The target is the Trp operon repressor.

Target sequence: MTTDPYQSLVKHLTNCTDSTDIEKLLSALLTDKEQHDIANRIRIFDLLDRGITQRDISEQLGVGIATVSRGAKAKQSHDVSALLATHRDHS

Starting binder: LRNLSRRQRRELKRDLKLLKAILKDWIADLEDDAAYIRRRYGHSRDRRIRRDAERIIDEIEDEIDSDYDIMMVFSLIIMELERLES

Co-folded model of the target and the binder:
Amino acid sequence: MTTDPYQSLVKHLTNCTDSTDIEKLLSALLTDKEQHDIANRIRIFDLLDRGITQRDISEQLGVGIATVSRGAKAKQSHDVSALLATHRDHS
Amino acid sequence: LRNLSRRQRRELKRDLKLLKAILKDWIADLEDDAAYIRRRYGHSRDRRIRRDAERIIDEIEDEIDSDYDIMMVFSLIIMELERLES
């Protein structure tokens, strides 16, 4: 009896019990690049919230200024305060 | 997910929905950038400029595909969190 891979994924996700289980699942589903990109976007929000200039953020993170500018637009359009509180508690 | 507390599930769902909304806007900006580069430089008489424009557009489109993949994974997790709430 072979469980359908999609149903195995759904069962595994349902059974995740803590952040370590969720981290392992995300690492299996997302590429290293995708994980890095999400992490960098959160870092951009954090540095913008602290008043760091877009130029300095670009230099500190090694990302293009266009990426930082997109982050600034996103922060203006969305309330990221709860997300940043979670990040700062775990970083 | 079932064994997380109700608070943990709510916070995870909130954060994932926020990240999805941000990704959607991010993708729209990338699509606008690719369209601008294609209009401005895609038909340049200079072969090097055309080649550079094509390379940059390809990089943007790769990022768009990556962001859609991330949104799909987040959607799966959100759907499961919502199933567990009912």

All the structures and binding effects described here come from computation, and none has been measured.

## Mutant 1: A21Y+D33M

Both mutations fall in the binder's first helix, where A21 grazes the target's H78 and D33 forms a salt bridge with the target's R70. The result is a large predicted loss, and the starting design remains the template.

The mutant cannot be placed on the target with any confidence, so there are no new contacts to read. Methionine cannot supply the charge that paired with R70, and tyrosine may be too bulky for alanine's spot. Either could be responsible.

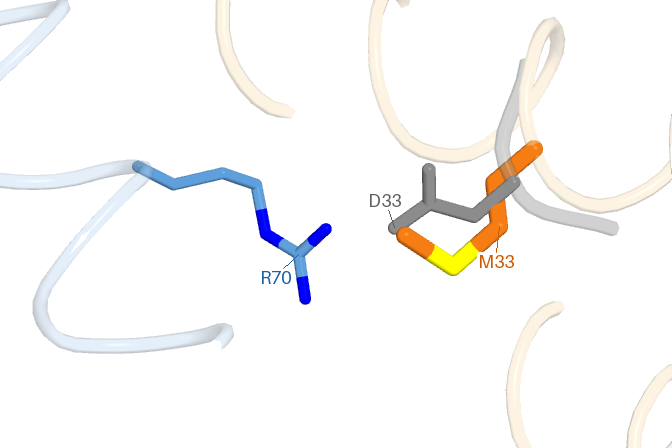
D33M beside the target's R70, with the old side chain in gray, the new one in orange and target residues in blue. Throughout, dashed lines are the polar contacts of just the one model drawn; the text counts only contacts that most of the models share.

## Mutant 2: I22K+I70T

The binder's I22, in the first helix, rests against the target's F45 and H78. Its I70, in the second helix, lies against the target's L30, E34 and I38. Replacing the pair is expected to hurt badly, and the template stays.

Again, no reliable pose emerges. Lysine brings a charge to a largely nonpolar contact, while threonine is smaller and more polar than isoleucine. The mutant probably weakens a hydrophobic anchor on each helix, though their shares cannot be separated.

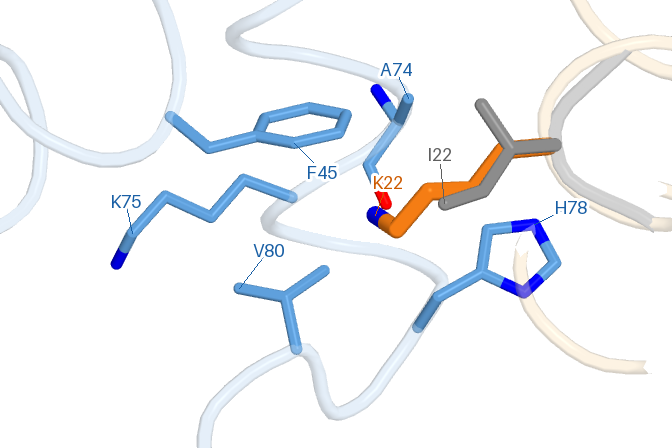
I22K, laid onto the template's pose, with target residues F45, A74, K75, H78 and V80.

## Mutant 3: D25T+W26Y

In the first helix, D25 hydrogen-bonds to the target's H78, and W26 lies across the target's R41, T67, R70 and G71. Predicted binding is about the same after the swap, so neither mutation is kept.

T25 preserves the hydrogen bond and also touches A74. Y26 covers much of the same target surface, trading T67 for A74. Elsewhere, the binder's D29 gains a salt bridge to R70, while its D15 and L18 lose contact with the target's L83 and V80, respectively. Each replacement seems able to do the old residue's main job.

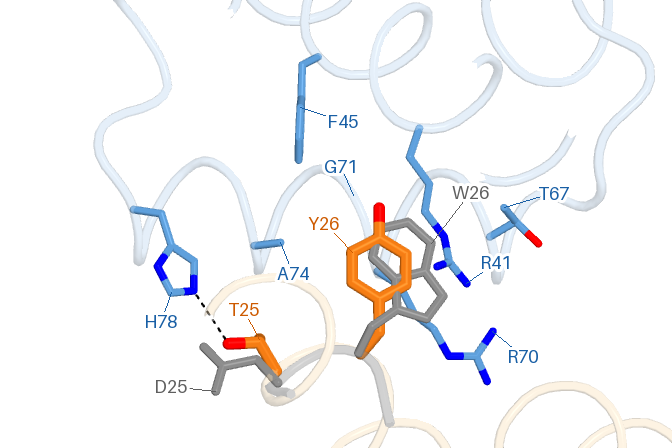
W26Y and D25T with target residues R41, F45, T67, R70, G71, A74 and H78.

## Mutant 4: E63D+L76I

On the second helix, E63 forms a salt bridge with the target's R41, and L76 touches the target's Y6 and L9. Together the mutations are expected to neither help nor hurt, and the template is unchanged.

The shorter D63 pairs with the target's K33 instead, but also sits near the like-charged D37. I76 holds on to Y6 alone. One salt bridge may simply stand in for the other.

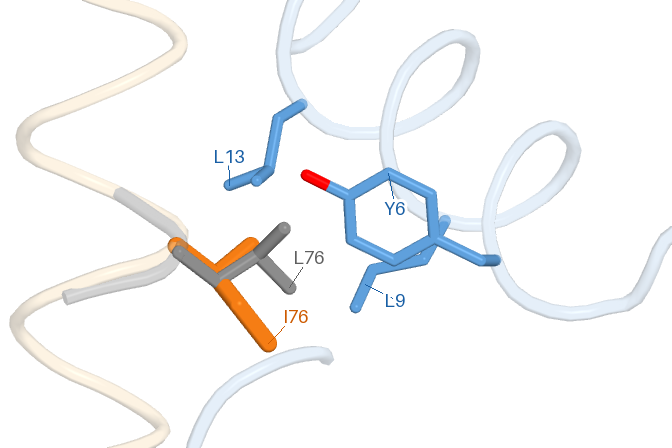
L76I with target residues Y6, L9 and L13.

## Mutant 5: N3G+D29S

N3, in the binder's N-terminal loop, touches the target's T17. D29, in the first helix, leans on the target's R70 without a salt bridge. This pair gives a predicted gain and becomes the template.

G3 makes a backbone hydrogen bond with the target's C16. S29 stays against R70 and adds a hydrogen bond to it, while the binder's L19 loses contact with the target's L83. Glycine's flexibility may let the loop settle, and a small hydroxyl may be better placed for R70 than the acid was. The credit belongs to the pair.

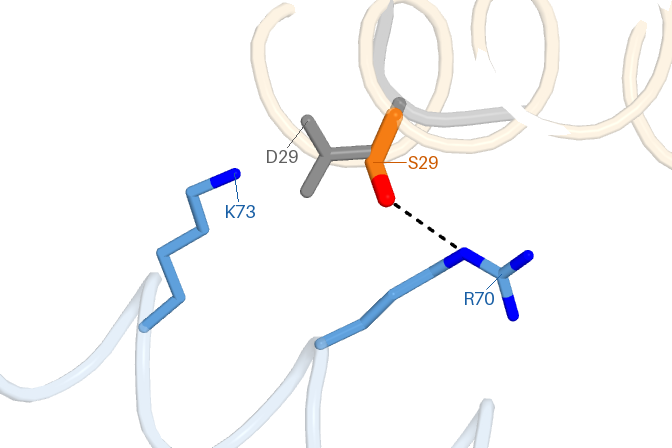
D29S with target residues R70 and K73.

## Mutant 6: D25T+S66Y

The binder's D25 hydrogen-bonds to the target's H78, while S66, in the second helix, only brushes the target's E34. The outcome is a predicted loss, and both mutations are dropped.

Y66 lies against E34 and hydrogen-bonds to the target's D37, but the pose shifts. T25 touches A74 and H78 without its hydrogen bond. The binder's L18 and I22 leave H78, and S29 loses its hydrogen bond to R70, although new contacts form with the target's I42, F45 and H87. Since D25T was tolerated in mutant 3, the bulky tyrosine is the likelier cause of the shift.

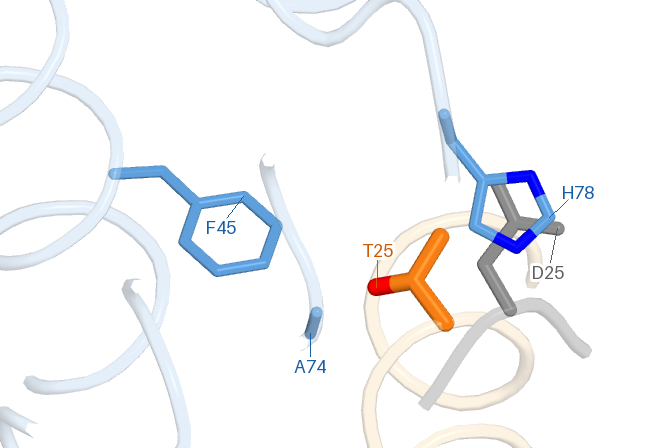
D25T, with the old binder laid onto the new pose, beside target residues F45, A74 and H78.

## Mutant 7: L1N

The binder's first residue, L1, rests on the target's L13 and makes backbone hydrogen bonds with L13, T14 and C16. Changing it to asparagine is expected to help, and L1N joins the template.

N1 gives up those contacts and merely grazes the target's D18, and the binder's E80 loses its hydrogen bond to T14. Meanwhile the binder's L19 returns to the target's L83, and its I77 reaches the target's L26. The contacts do not clearly explain the gain, but releasing the terminus may let the helices seat better.

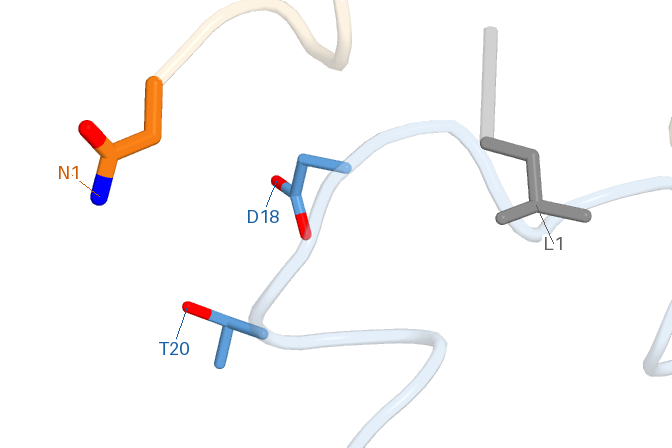
L1N, with the old binder laid onto the new pose, beside target residues D18 and T20.

## Mutant 8: R2A+I77F

The binder's R2 makes only glancing contact with the target's D18, and its I77, in the second helix, touches the target's L26. There is no real predicted change, so the template stands.

A2 has no lasting contact, while F77 spreads across the target's L13, I22, L25 and L26. This nonpolar patch appears to have room for a ring, but wider contact brings no predicted benefit in this pairing.

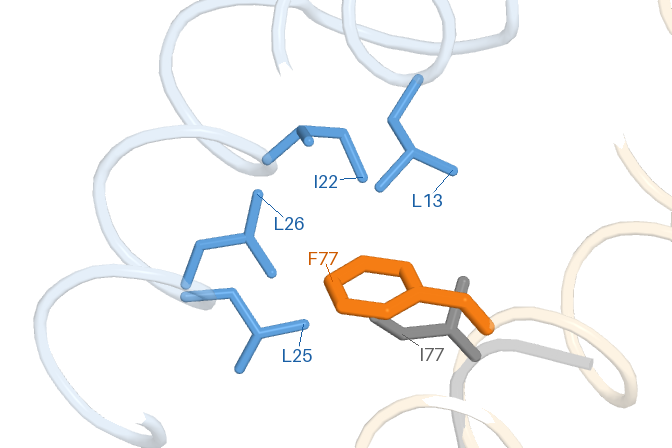
I77F with target residues L13, I22, L25 and L26.

## Mutant 9: N1L+I22V

Here leucine returns in place of N1, which skims the target's D18, and valine replaces the binder's I22, which sits on the target's F45 and H78. The combination is expected to hurt and is not carried forward.

L1 recovers its backbone hydrogen bonds and its contact with the target's L13, and the binder's I77 moves from L26 to L13. V22 keeps both partners. Given mutant 7, the restored leucine is the natural suspect, though the smaller valine could contribute.

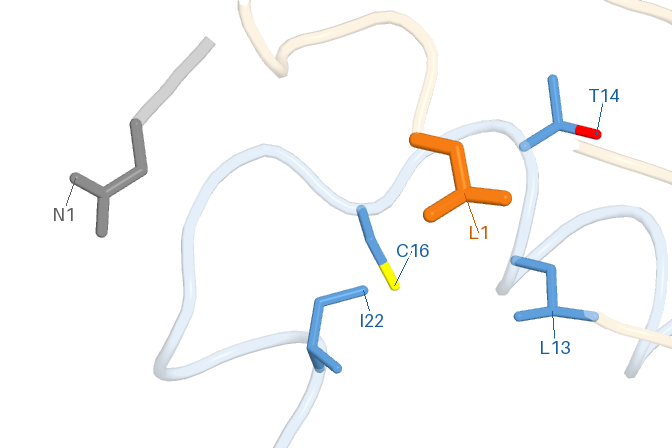
N1L, with the old binder laid onto the new pose, beside target residues L13, T14, C16 and I22.

## Mutant 10: E63D+S66A

In the current template, E63 pairs with the target's R41 and S66 hydrogen-bonds to the target's E34. Shortening both side chains leaves predicted binding about level, and neither change is adopted.

D63 again switches to the target's K33, close to D37, and A66 only brushes K33, E34 and D37. The binder's D67 also ends up near D37, its D69 touches E34, and its I77 leaves L26. The serine's hydrogen bond looks dispensable, perhaps because water can replace such polar contacts.

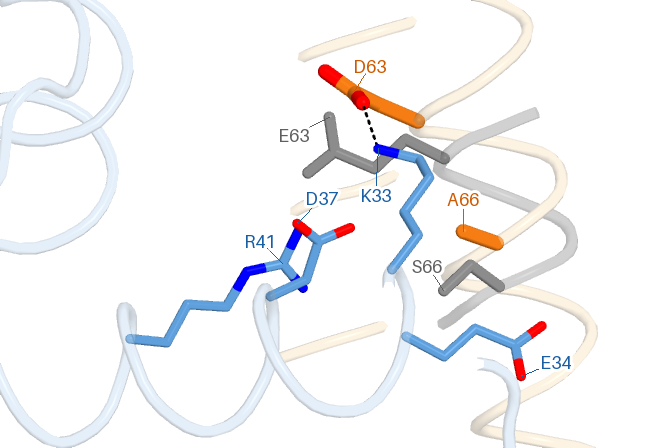
E63D and S66A with target residues K33, E34, D37 and R41.

## Mutant 11: L12K+L84I

The binder's L12, in the first helix, and L84, in the second, just reach the target's I22 and C16, respectively. The predicted effect is neutral, and the template keeps both leucines.

Neither new side chain stays in contact with the target. These positions probably contribute little here, which would explain why even a new charge is tolerated.

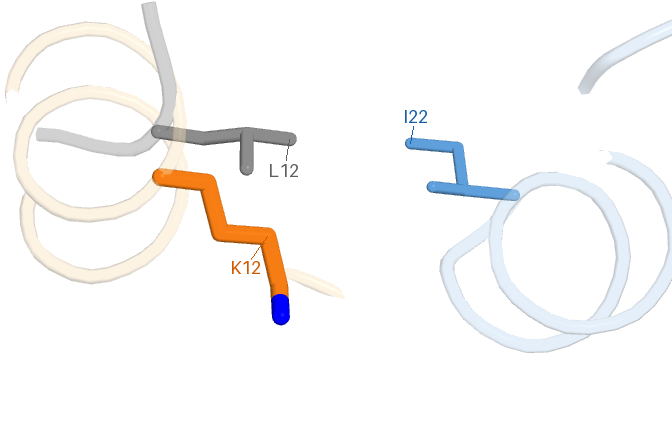
L12K with the target's I22.

## Mutant 12: R2A+D69H

The binder's R2 grazes the target's D18, while D69, in the second helix, sits close to the like-charged E34 of the target. A predicted gain follows, and both mutations enter the template.

H69 rests against E34 and hydrogen-bonds both to it and to the backbone of the target's L29. A2 lightly touches the target's N15, T17 and D18, and the binder's I77 adds a contact with the target's I22. Turning repulsion into hydrogen bonding is the likely explanation, especially as R2A brought no gain in mutant 8, but D69H is never tested alone.

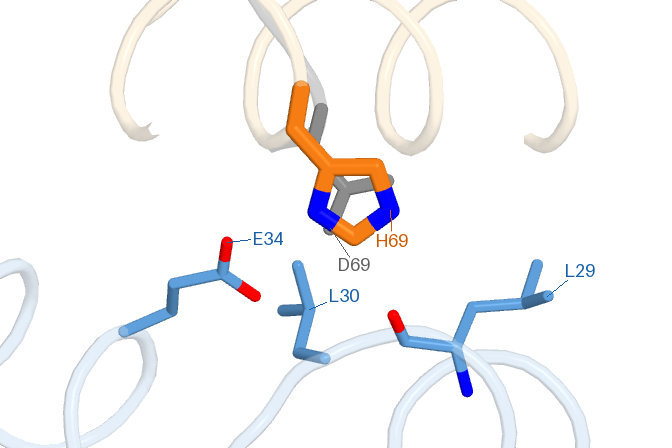
D69H with target residues L29, L30 and E34.

## Mutant 13: I70W

The binder's I70 nestles among the target's L30, E34 and I38. Tryptophan here produces a large predicted loss, so isoleucine stays.

W70 keeps those partners, adds Q35 and hydrogen-bonds to the backbone of E34, but the pose moves. The binder's F74 comes off the target's I38, its I77 trades the target's I22 and L26 for L13, and its L76 touches Y6. The ring is probably too large for the site and levers the second helix out of place.

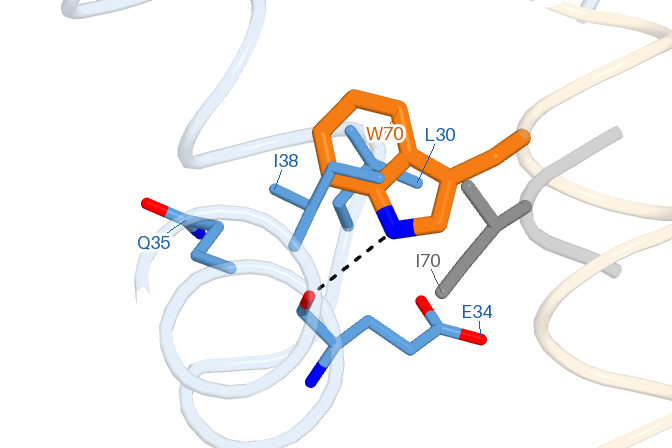
I70W with target residues L30, E34, Q35 and I38.

## Mutant 14: N1L+W26F

By now the binder's N1 has no persistent contact, and W26 covers the target's R41, R70, G71 and A74. These mutations are expected to hurt, leaving the template as it is.

L1 only skims the target's I22, and F26 retains tryptophan's partners. Farther along the interface, the binder's R14 loses the target's A82, and D15 and L19 lose L83. Leucine at position 1 again accompanies a loss, this time without its backbone bonds, but the smaller ring may share the blame.

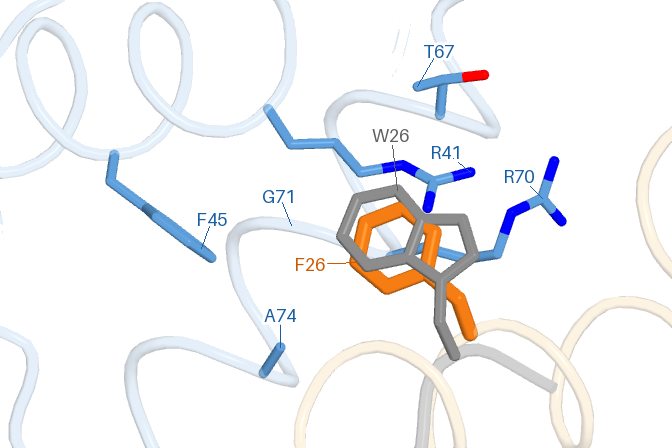
W26F with target residues R41, F45, T67, R70, G71 and A74.

## Mutant 15: L4F+I22E

L4, in the binder's N-terminal loop, touches the target's L13 and N15, and the binder's I22 lies on the target's F45 and H78. The predicted loss is large, and both changes are discarded.

The pose shifts, with F4 moving to the target's T17, D18 and I22. The binder's W26 loses A74, and its I77 loses the target's I22. E22 still lies on F45 and H78, where burying a charge is probably costly. That fits mutant 2, although both mutants carry a second mutation.

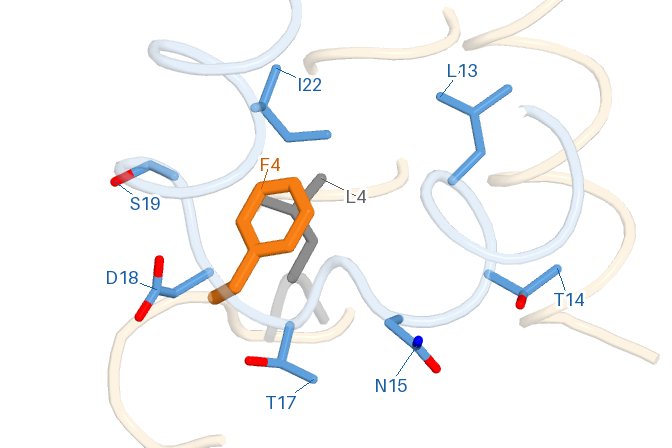
L4F with target residues L13, T14, N15, T17, D18, S19 and I22.

## Mutant 16: I22V+I77M

The binder's I22 contacts the target's F45 and H78, and its I77 contacts the target's I22, L25 and L26. Predicted binding holds about steady, and the template is retained.

V22 keeps both partners, while M77 touches only L26. Both sites seem to accept other nonpolar side chains, which also points toward N1L as the trouble in mutant 9.

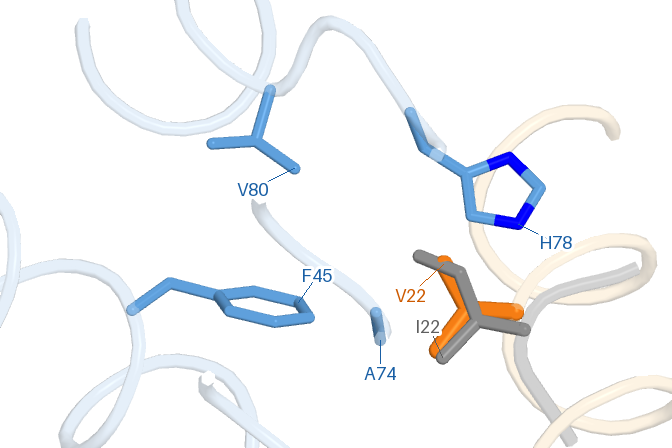
I22V with target residues F45, A74, H78 and V80.

## What the target wants

The best design is mutant 12, which carries L1N, R2A, N3G, D29S and D69H. It shows a large predicted gain over the start, with a confidently modelled interface.

Final binder: NAGLSRRQRRELKRDLKLLKAILKDWIASLEDDAAYIRRRYGHSRDRRIRRDAERIIDEIEDEIDSDYHIMMVFSLIIMELERLES

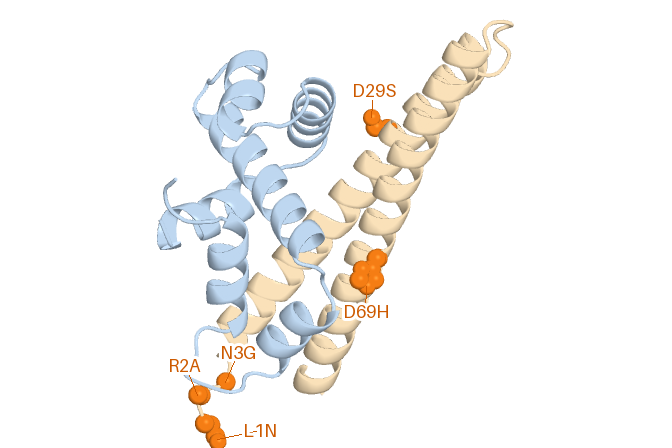
The final complex, with the target in pale blue, the binder in pale orange and side chains that differ from the start as orange spheres.

The predictions favor well-fitted nonpolar anchors on both binder helices. On the first, position 22 suits isoleucine or valine against the target's F45 and H78, with L18 and L19 extending the contact to L83. Position 26 suits a large aromatic over the target's R41 and R70: tryptophan serves, tyrosine appears tolerated, and phenylalanine is doubtful. On the second helix, position 70 favors isoleucine against the target's L30 and I38, while position 77 accepts several nonpolar shapes near L26.

Around these anchors, the predictions favor complementary polar groups. The binder's S29 and D33 meet the target's R70, its E63 and D67 meet R41, its D25 meets H78, and its H69 meets E34. At position 1, asparagine is preferred to leucine despite making almost no contact.

The things to avoid are a charge at binder position 22, tryptophan at 70, and probably a large ring at 66 or an acid at 69. Extra contacts from one side chain bring little predicted benefit when they push the rest of the binder out of place.